Reading a nanobody interface with an acyl carrier protein

The target is an acyl carrier protein from Streptomycetaceae: MPTTFDSVVAVLQDTFYVDTGQAGPDTTFEDLDLDSLALVELALVVEERLGVQLDGFTTQSTLGEATAAIDAALEATEGARPERLATPTAGS

The starting design is a nanobody: DVQLQASGGGSVQAGGSLRLSCVASQNIFIFTYMGWYRQVPGSQRERVALITSRGAEVAGSVEGRFTISRDNAKNSIYLQMNNLKPEDSAVYYCRAYRGVDYWGQGTQVTVSS

In silico complex, binder last:
């Protein structure tokens, strides 16, 4: 099963067309030439794919920090299940 | 399938304005986001603007000059480009995302000095 880090890398490759061959946990988004708008887009893709909302990270955040934030959000969603919004599926 | 049709490009002198349109073949509420991107030959595609049902954001390089908007009744998004500069010259693409990418064919914007 893919790790959260692998999922973030996949989004960067698939949606942002970033060469992640040298990327590791200490790589910043700035190292990948991603700006604030790219981070907004990343948060939207993560929310759609993983069901968690992200905020509070910047271009100077690392992929490892983003992974940790996603994992923490996933844990909070499992332990505290506020009324889930109606399934955000494309069922319209 | 989803189809996106971009239009509104053209040639304009620096300082001028253009408005790009992107019409989707489906109701745009289904997309997680839509946006405008641009590319010059030999460079990577650059994000210009994003829009969702909850808000819009533009790249810092075009802040104060470009505005993205949407018209749900027409299944369309727009990019209003003011105070155009030669460095804004590029092919502009619209994109819609819902788990996968849908791209328009692009529309050329050329800004002469």
């Amino acid at each position: 099963m893919p790790t959260t880090f692998d999922s973030v890398v996949a989004v960067l490759q698939d949606t942002f067309y970033v060469d992640t061959g040298q990327a590791g946990p200490d790589t910043t988004f700035e190292d990948l030439d991603l700006d604030s708008l790219a981070l907004v887009e990343l948060a939207l893709v993560v929310e759609e794919r993983l069901g968690v909302q992200l905020d509070g990270f910047t271009t100077q955040s690392t992929l490892g920090e983003a992974t940790a934030a996603i994992d923490a959000a996933l844990e909070a969603t499992e332990g505290a299940r506020p009324e889930r919004l109606a399934t955000p599926t494309a069922g319209s | 399938d989803v189809q996106l049709q971009a239009s509104g490009g053209g040639s304009v002198q620096a300082g001028g304005s253009l408005r790009l349109s992107c019409v989707a073949s489906q109701n745009i509420f289904i997309f997680t986001y839509m946006g405008w991107y641009r590319q010059v030959p030999g460079s990577q595609r650059e994000r210009v603007a994003l829009i969702t049902s909850r808000g819009a954001e533009v790249a810092g390089s075009v802040e104060g000059r470009f505005t993205i908007s949407r018209d749900n009744a027409k299944n369309s998004i727009y990019l209003q480009m003011n105070n155009l500069k030669p460095e804004d010259s590029a092919v502009y693409y619209c994109r819609a995302y819902r788990g996968v990418d849908y791209w328009g064919q692009g529309t050329q914007v050329t800004v002469s000095s």

Numbering runs sequentially along each chain, and edits are always to the binder. All structures and binding effects here are computed, and none has been measured.

The binder sits against a helical face of the target. Its framework Tyr37 and Arg47, CDR1 Tyr33 and CDR3 Arg95 bond to target Glu41. Binder Thr32, Leu50, Thr52 and Tyr97 cover the target's greasy Leu37, Val40, Leu44 and Val45, while Thr32 and Gly99 hydrogen-bond to target Glu48.

Problem. Tyr33 bonds to target Glu41 and rests on Leu44 and Val45; Thr52 in CDR2 touches target Leu44. Where does Tyr33 to Leu with Thr52 to Tyr stand against the start?

Solution. Level in predicted binding, so the start stays. Leu33 keeps only target Leu44, while Tyr52 adds target Val40, perhaps offsetting the loss.

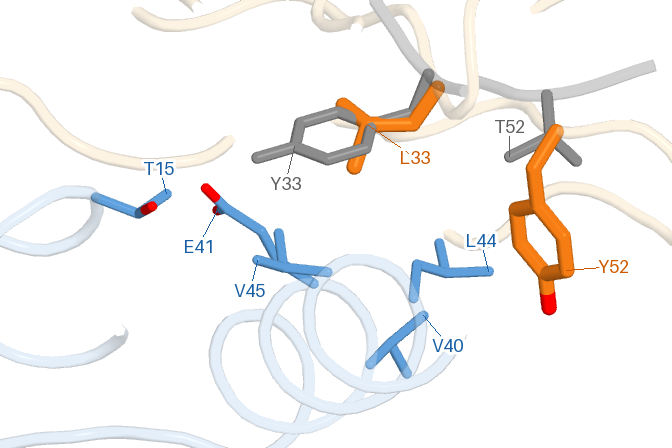
Tyr33 to Leu and Thr52 to Tyr near target Val40, Glu41 and Leu44, with old side chains gray, new ones orange and target residues blue. The close-ups each come from a single predicted structure, whose polar contacts are dashed; a bond that most other predictions lack is treated as absent in the text.

Problem. Tyr97 lies on target Val45 and Glu48 and bonds to Arg49. Say we make Thr52 to Ser and Tyr97 to Arg: gain, loss or no real change?

Solution. A predicted gain, and both edits carry forward. Ser52 still touches target Leu44, joined by binder Arg54. Arg97 keeps the packing and forms a salt bridge with target Glu48, which may outweigh repulsion from target Arg49.

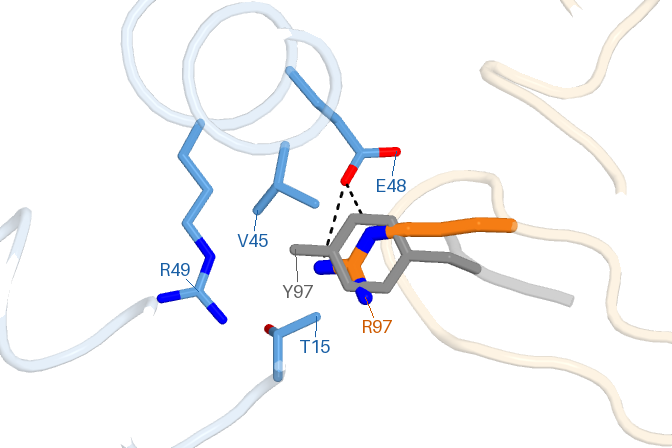
Tyr97 to Arg beside target Val45, Glu48 and Arg49.

Problem. In CDR2, Leu50 contacts target Leu37 and Glu41, while Val58 and Ala59 graze Leu37. Is Leu50 to His, Val58 to Met and Ala59 to Lys better, worse or the same?

Solution. Worse, by prediction. His50 adds target Val40 and the binder gains bonds to target Thr15, but Tyr33 loses its hydrogen bond. Polar histidine may suit this greasy patch poorly.

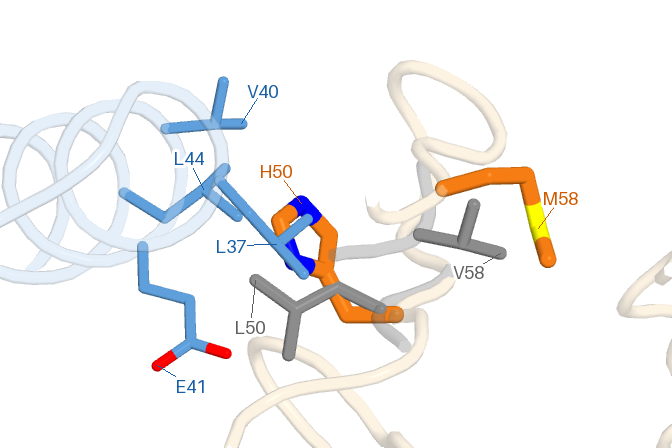
Leu50 to His and Val58 to Met near target Leu37, Val40 and Glu41.

Problem. Thr32 bonds to target Glu48 and, like Ser52, touches Leu44. Would Thr32 to Asn, Ser52 to Tyr and Ala59 to Met destabilise the complex?

Solution. No, predicted stability stays about the same, and nothing is kept. Asn32 bonds to the backbone of target Leu44 instead, and Tyr52 reaches target Val40, but binder Arg54 leaves Leu44. The trades seem to cancel.

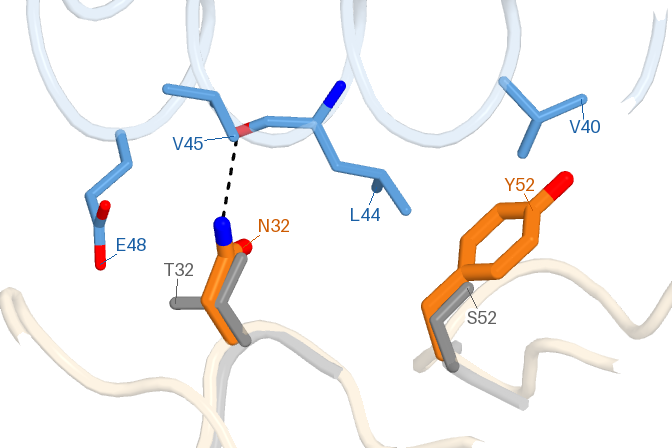
Thr32 to Asn and Ser52 to Tyr near target Val40, Leu44 and Glu48.

Problem. Tyr33 and Arg95 both hold target Glu41. Do Tyr33 to Glu, Val58 to Trp and Arg95 to His make a better predicted binder?

Solution. No, a far worse one, with no reliable pose. Adding an acid beside target Glu41 while removing its positive partner is a likely cause.

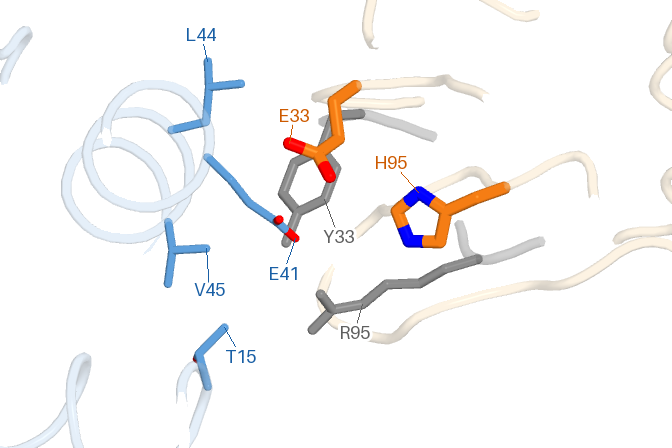
Tyr33 to Glu and Arg95 to His around target Glu41.

Problem. Gly99 bonds to target Glu48 through its backbone. After Tyr33 to Trp, Ser52 to Thr and Gly99 to Ser, how well does the nanobody bind?

Solution. Less well, the prediction says. Thr52 and Ser99 preserve the old contacts, but Trp33 misses target Val45 and loses the Glu41 hydrogen bond. Binder Thr32 loses its hold too, possibly displaced by the larger ring.

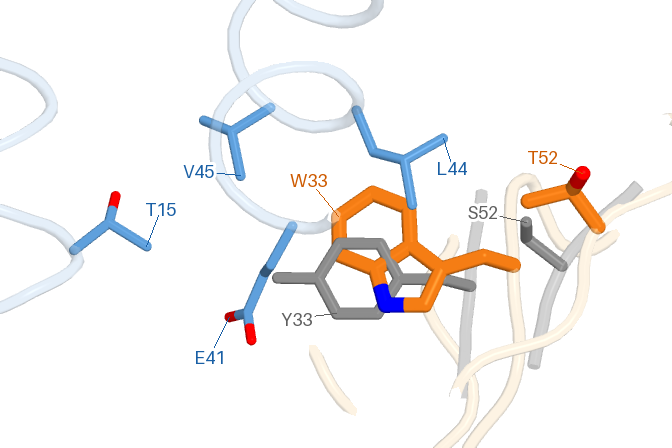
Tyr33 to Trp and Ser52 to Thr near target Glu41, Leu44 and Val45.

Problem. Leu50 covers target Leu37, and Arg95 pairs with target Glu41. Where does Leu50 to Lys with Arg95 to Leu stand against the best design so far?

Solution. Far behind in predicted binding, without a dependable pose. The likely trouble is a charge on the greasy patch and a hydrocarbon facing the acid.

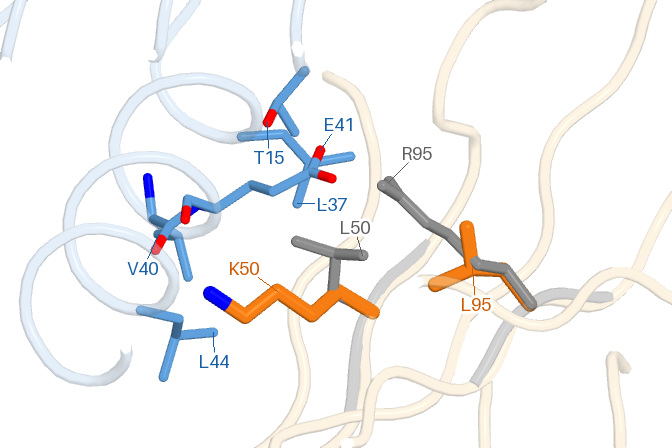
Leu50 to Lys and Arg95 to Leu, overlaid on the earlier pose near target Leu37 and Glu41.

Problem. Val58 skims target Leu37, and Gly99 bonds to target Glu48. Say we make Val58 to Trp and Gly99 to Tyr: gain, loss or no real change?

Solution. No real change is predicted, so neither stays. Trp58 reaches target Val40 and Leu44, and Tyr99 leans on target Glu48. Binder Ser52, Arg54 and Arg97 lose packing, so the rings appear only to replace existing contacts.

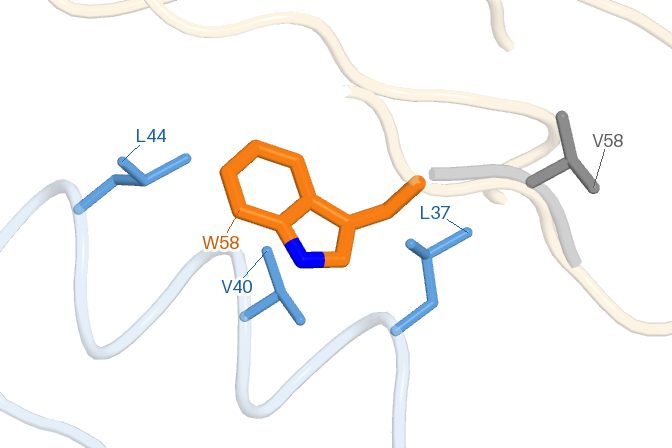
Val58 to Trp near target Val40 and Leu44, with the old binder overlaid on the new pose.

Problem. Ser52 touches target Leu44, and Arg98 brushes target Glu48. Is Ser52 to Asn, Arg98 to Val and Gly99 to Ala better, worse or the same?

Solution. Much worse in prediction, with no trustworthy pose. The contacts do not explain why, particularly as position 99 has just accepted tyrosine.

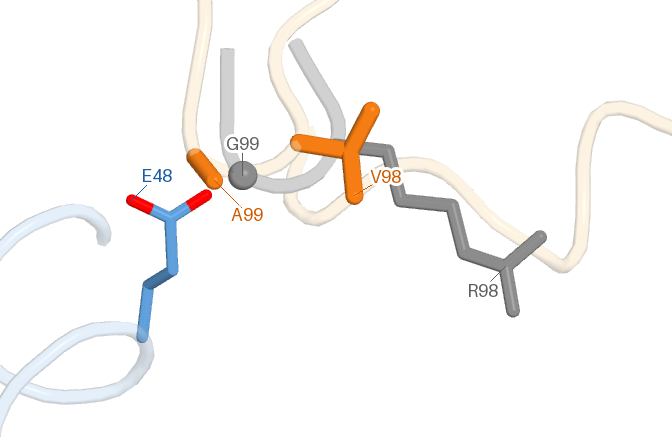
Gly99 to Ala and Arg98 to Val beside target Glu48.

Problem. Tyr33 and Leu50 both rest on target Glu41 and its greasy neighbours. Would Tyr33 to Glu with Leu50 to Lys destabilise the complex?

Solution. Yes, severely, by prediction; no reliable pose emerges. Arg95 is intact this time, suggesting that charges at these two packing positions are damaging enough.

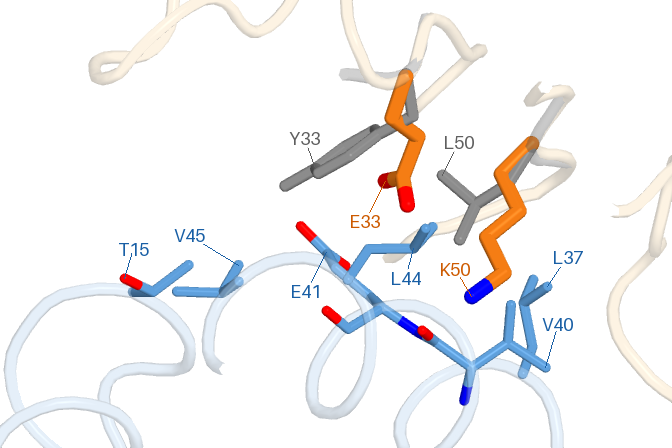
Tyr33 to Glu and Leu50 to Lys, overlaid on the earlier pose near target Leu37, Glu41 and Leu44.

Problem. Tyr33 bonds to target Glu41, while Glu57 in CDR2 only grazes target Leu37 and Val40. Do Tyr33 to Phe, Glu57 to Tyr and Ala59 to Met make a better predicted binder?

Solution. Yes, and all three carry forward. Phe33 keeps the packing without the hydrogen bond, Tyr57 settles on target Val40, and Met59 stays marginal. Replacing an acid with a ring plausibly suits this acidic, greasy face, though no edit is tested alone.

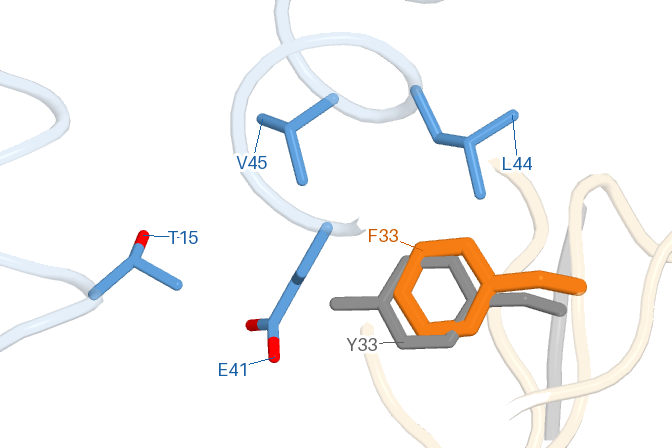
Tyr33 to Phe against target Glu41, Leu44 and Val45.

Problem. Binder Arg54 now pairs with target Glu47 and bonds to the backbone of target Leu54. Gly55 has no steady contact, and Arg97 pairs with target Glu48. After Arg54 to Lys, Gly55 to Arg and Arg97 to Tyr, how well does the nanobody bind?

Solution. Far less well, the prediction says. Lys54 merely brushes target Gln53, Arg55 finds no partner, and Tyr97 returns to bonding target Arg49. Losing two salt bridges probably explains much of the drop.

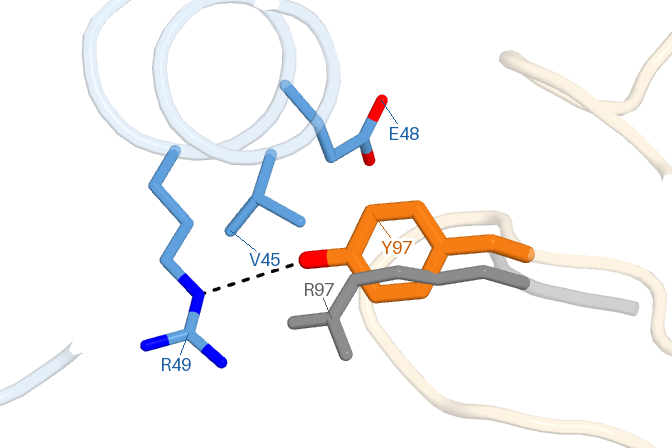
Arg97 to Tyr beside target Val45, Glu48 and Arg49.

Problem. Thr32 holds target Leu44 and Glu48, while Leu50 and Tyr57 share target Val40. Where do Thr32 to Met, Leu50 to Phe and Tyr57 to Phe leave the design?

Solution. Behind the best design so far in predicted binding. Both phenylalanines keep the old contacts, but Met32 loses target Leu44 and the Glu48 hydrogen bond, and binder Arg54 loses its backbone bond. Those losses may be the cost.

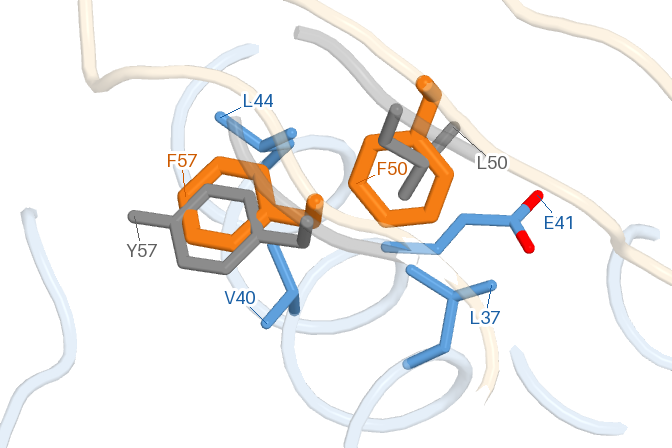
Leu50 to Phe and Tyr57 to Phe near target Leu37, Val40 and Glu41.

Problem. Phe29 in CDR1 has no steady contact, Arg95 pairs with target Glu41, and Arg98 brushes target Glu48. Say we make Phe29 to Asp, Arg95 to Lys and Arg98 to Leu: gain, loss or no real change?

Solution. A predicted gain, and all three carry forward. Lys95 preserves the salt bridge, while Asp29 and Leu98 stay peripheral. No new contact explains the improvement.

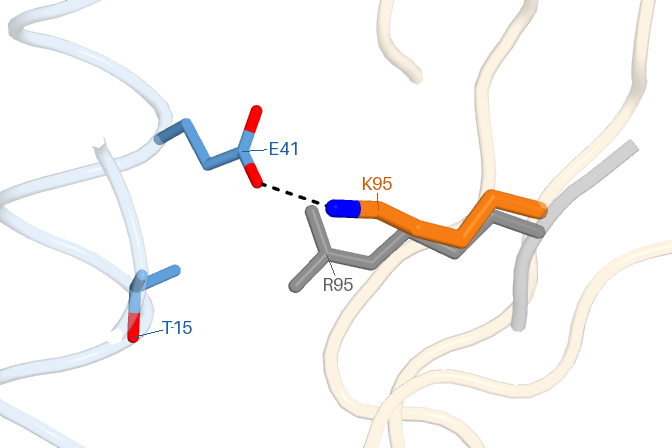
Arg95 to Lys near target Thr15 and Glu41.

Problem. Leu50, Ser52 and Tyr57 together cover target Leu37, Val40 and Leu44. Is Leu50 to Gln, Ser52 to Gly and Tyr57 to Trp better, worse or the same?

Solution. Far worse by prediction, with no dependable pose. A polar residue at 50 and a missing side chain at 52 may leave the greasy patch poorly covered.

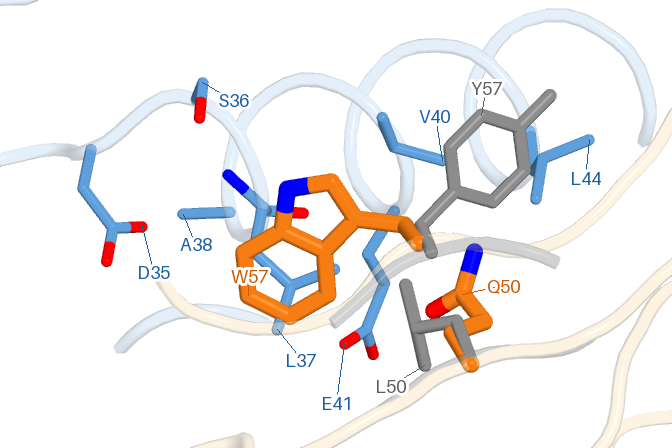
Leu50 to Gln and Tyr57 to Trp, overlaid on the earlier pose near target Leu37, Val40 and Glu41.

Problem. Leu50 reaches target Val40, and Arg97 holds target Val45 and Glu48. Would Leu50 to Val, Val58 to His and Arg97 to Ala destabilise the complex?

Solution. Yes, the predicted loss is large. Val50 misses target Val40, Ala97 has no steady contact, and binder Phe33 leaves target Val45. The shorter side chains probably cannot span the gap.

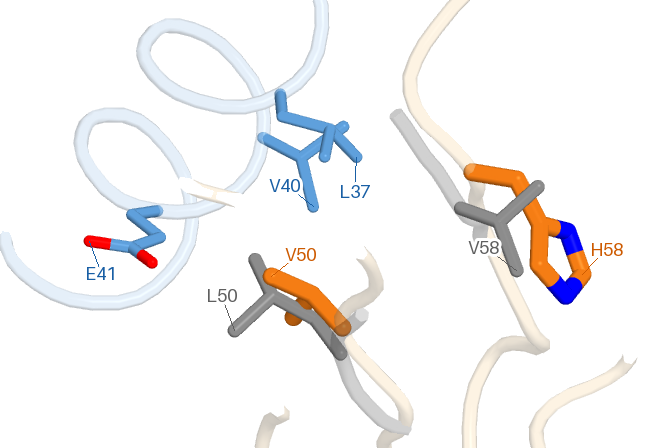
Leu50 to Val and Val58 to His near target Leu37 and Val40.

Problem. Tyr57 rests on target Val40, and Arg97 pairs with target Glu48. Do Tyr57 to Arg and Arg97 to Pro make a better predicted binder?

Solution. No, a much worse one. Arg57 still touches target Val40, but Pro97 loses the salt bridge, and binder Thr32 and Ser52 slip off target Leu44. Proline may also distort CDR3.

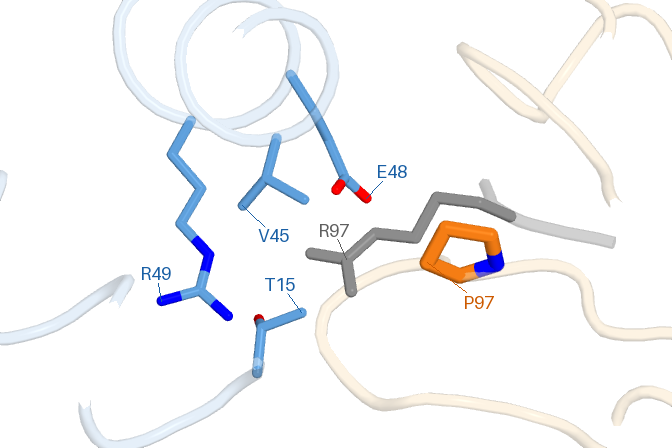
Arg97 to Pro near target Val45 and Glu48.

Problem. Met59 skims target Leu37, while Tyr57 and Arg97 hold target Val40 and Glu48 respectively. After Tyr57 to Trp, Met59 to Glu and Arg97 to Lys, how well does the nanobody bind?

Solution. Less well, in prediction. Trp57 keeps its contact, but Glu59 approaches the like-charged target Asp35, and Lys97 touches target Glu48 without a salt bridge. Both charge effects could contribute.

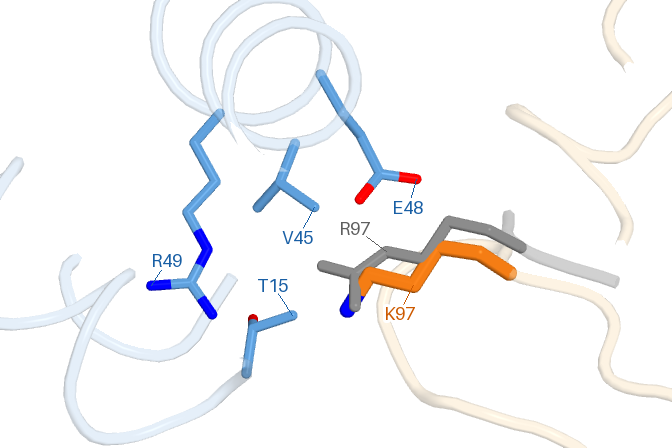
Arg97 to Lys near target Val45, Glu48 and Arg49.

The best design overall is the one completed by Phe29 to Asp, Arg95 to Lys and Arg98 to Leu. It has a confident modelled interface and is predicted to bind far better than the start: DVQLQASGGGSVQAGGSLRLSCVASQNIDIFTFMGWYRQVPGSQRERVALISSRGAYVMGSVEGRFTISRDNAKNSIYLQMNNLKPEDSAVYYCKARLGVDYWGQGTQVTVSS

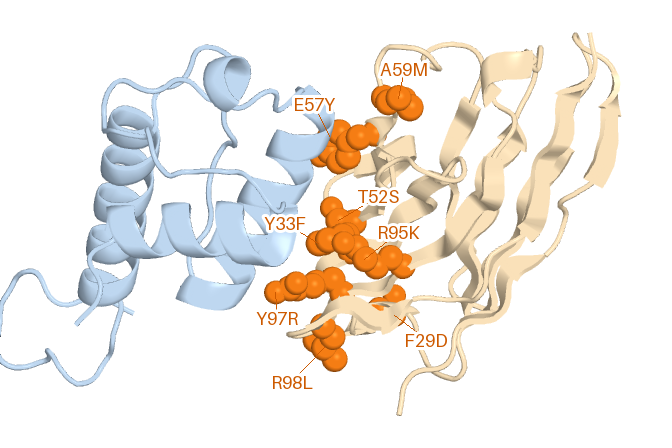
The final complex, with the target pale blue, the binder pale orange and side chains that differ from the start as orange spheres.

The predictions favor a binder that covers the target's greasy patch and pairs with its glutamates. Binder Leu50, Phe33 and Tyr57 provide the cover, helped by the small Ser52 and the hydrogen-bonding Thr32. Binder Arg47 and Lys95 pair with target Glu41, which Tyr37 also bonds; Arg54 pairs with target Glu47, and Arg97 with target Glu48. Position 95 accepts arginine or lysine, whereas every design replacing Arg97 or Leu50 falls behind.

Although the edits always come in groups, the predictions argue against charges at 33 or 50, polar residues at 50, loss of the positive charge at 95, and an acid at 59 near target Asp35.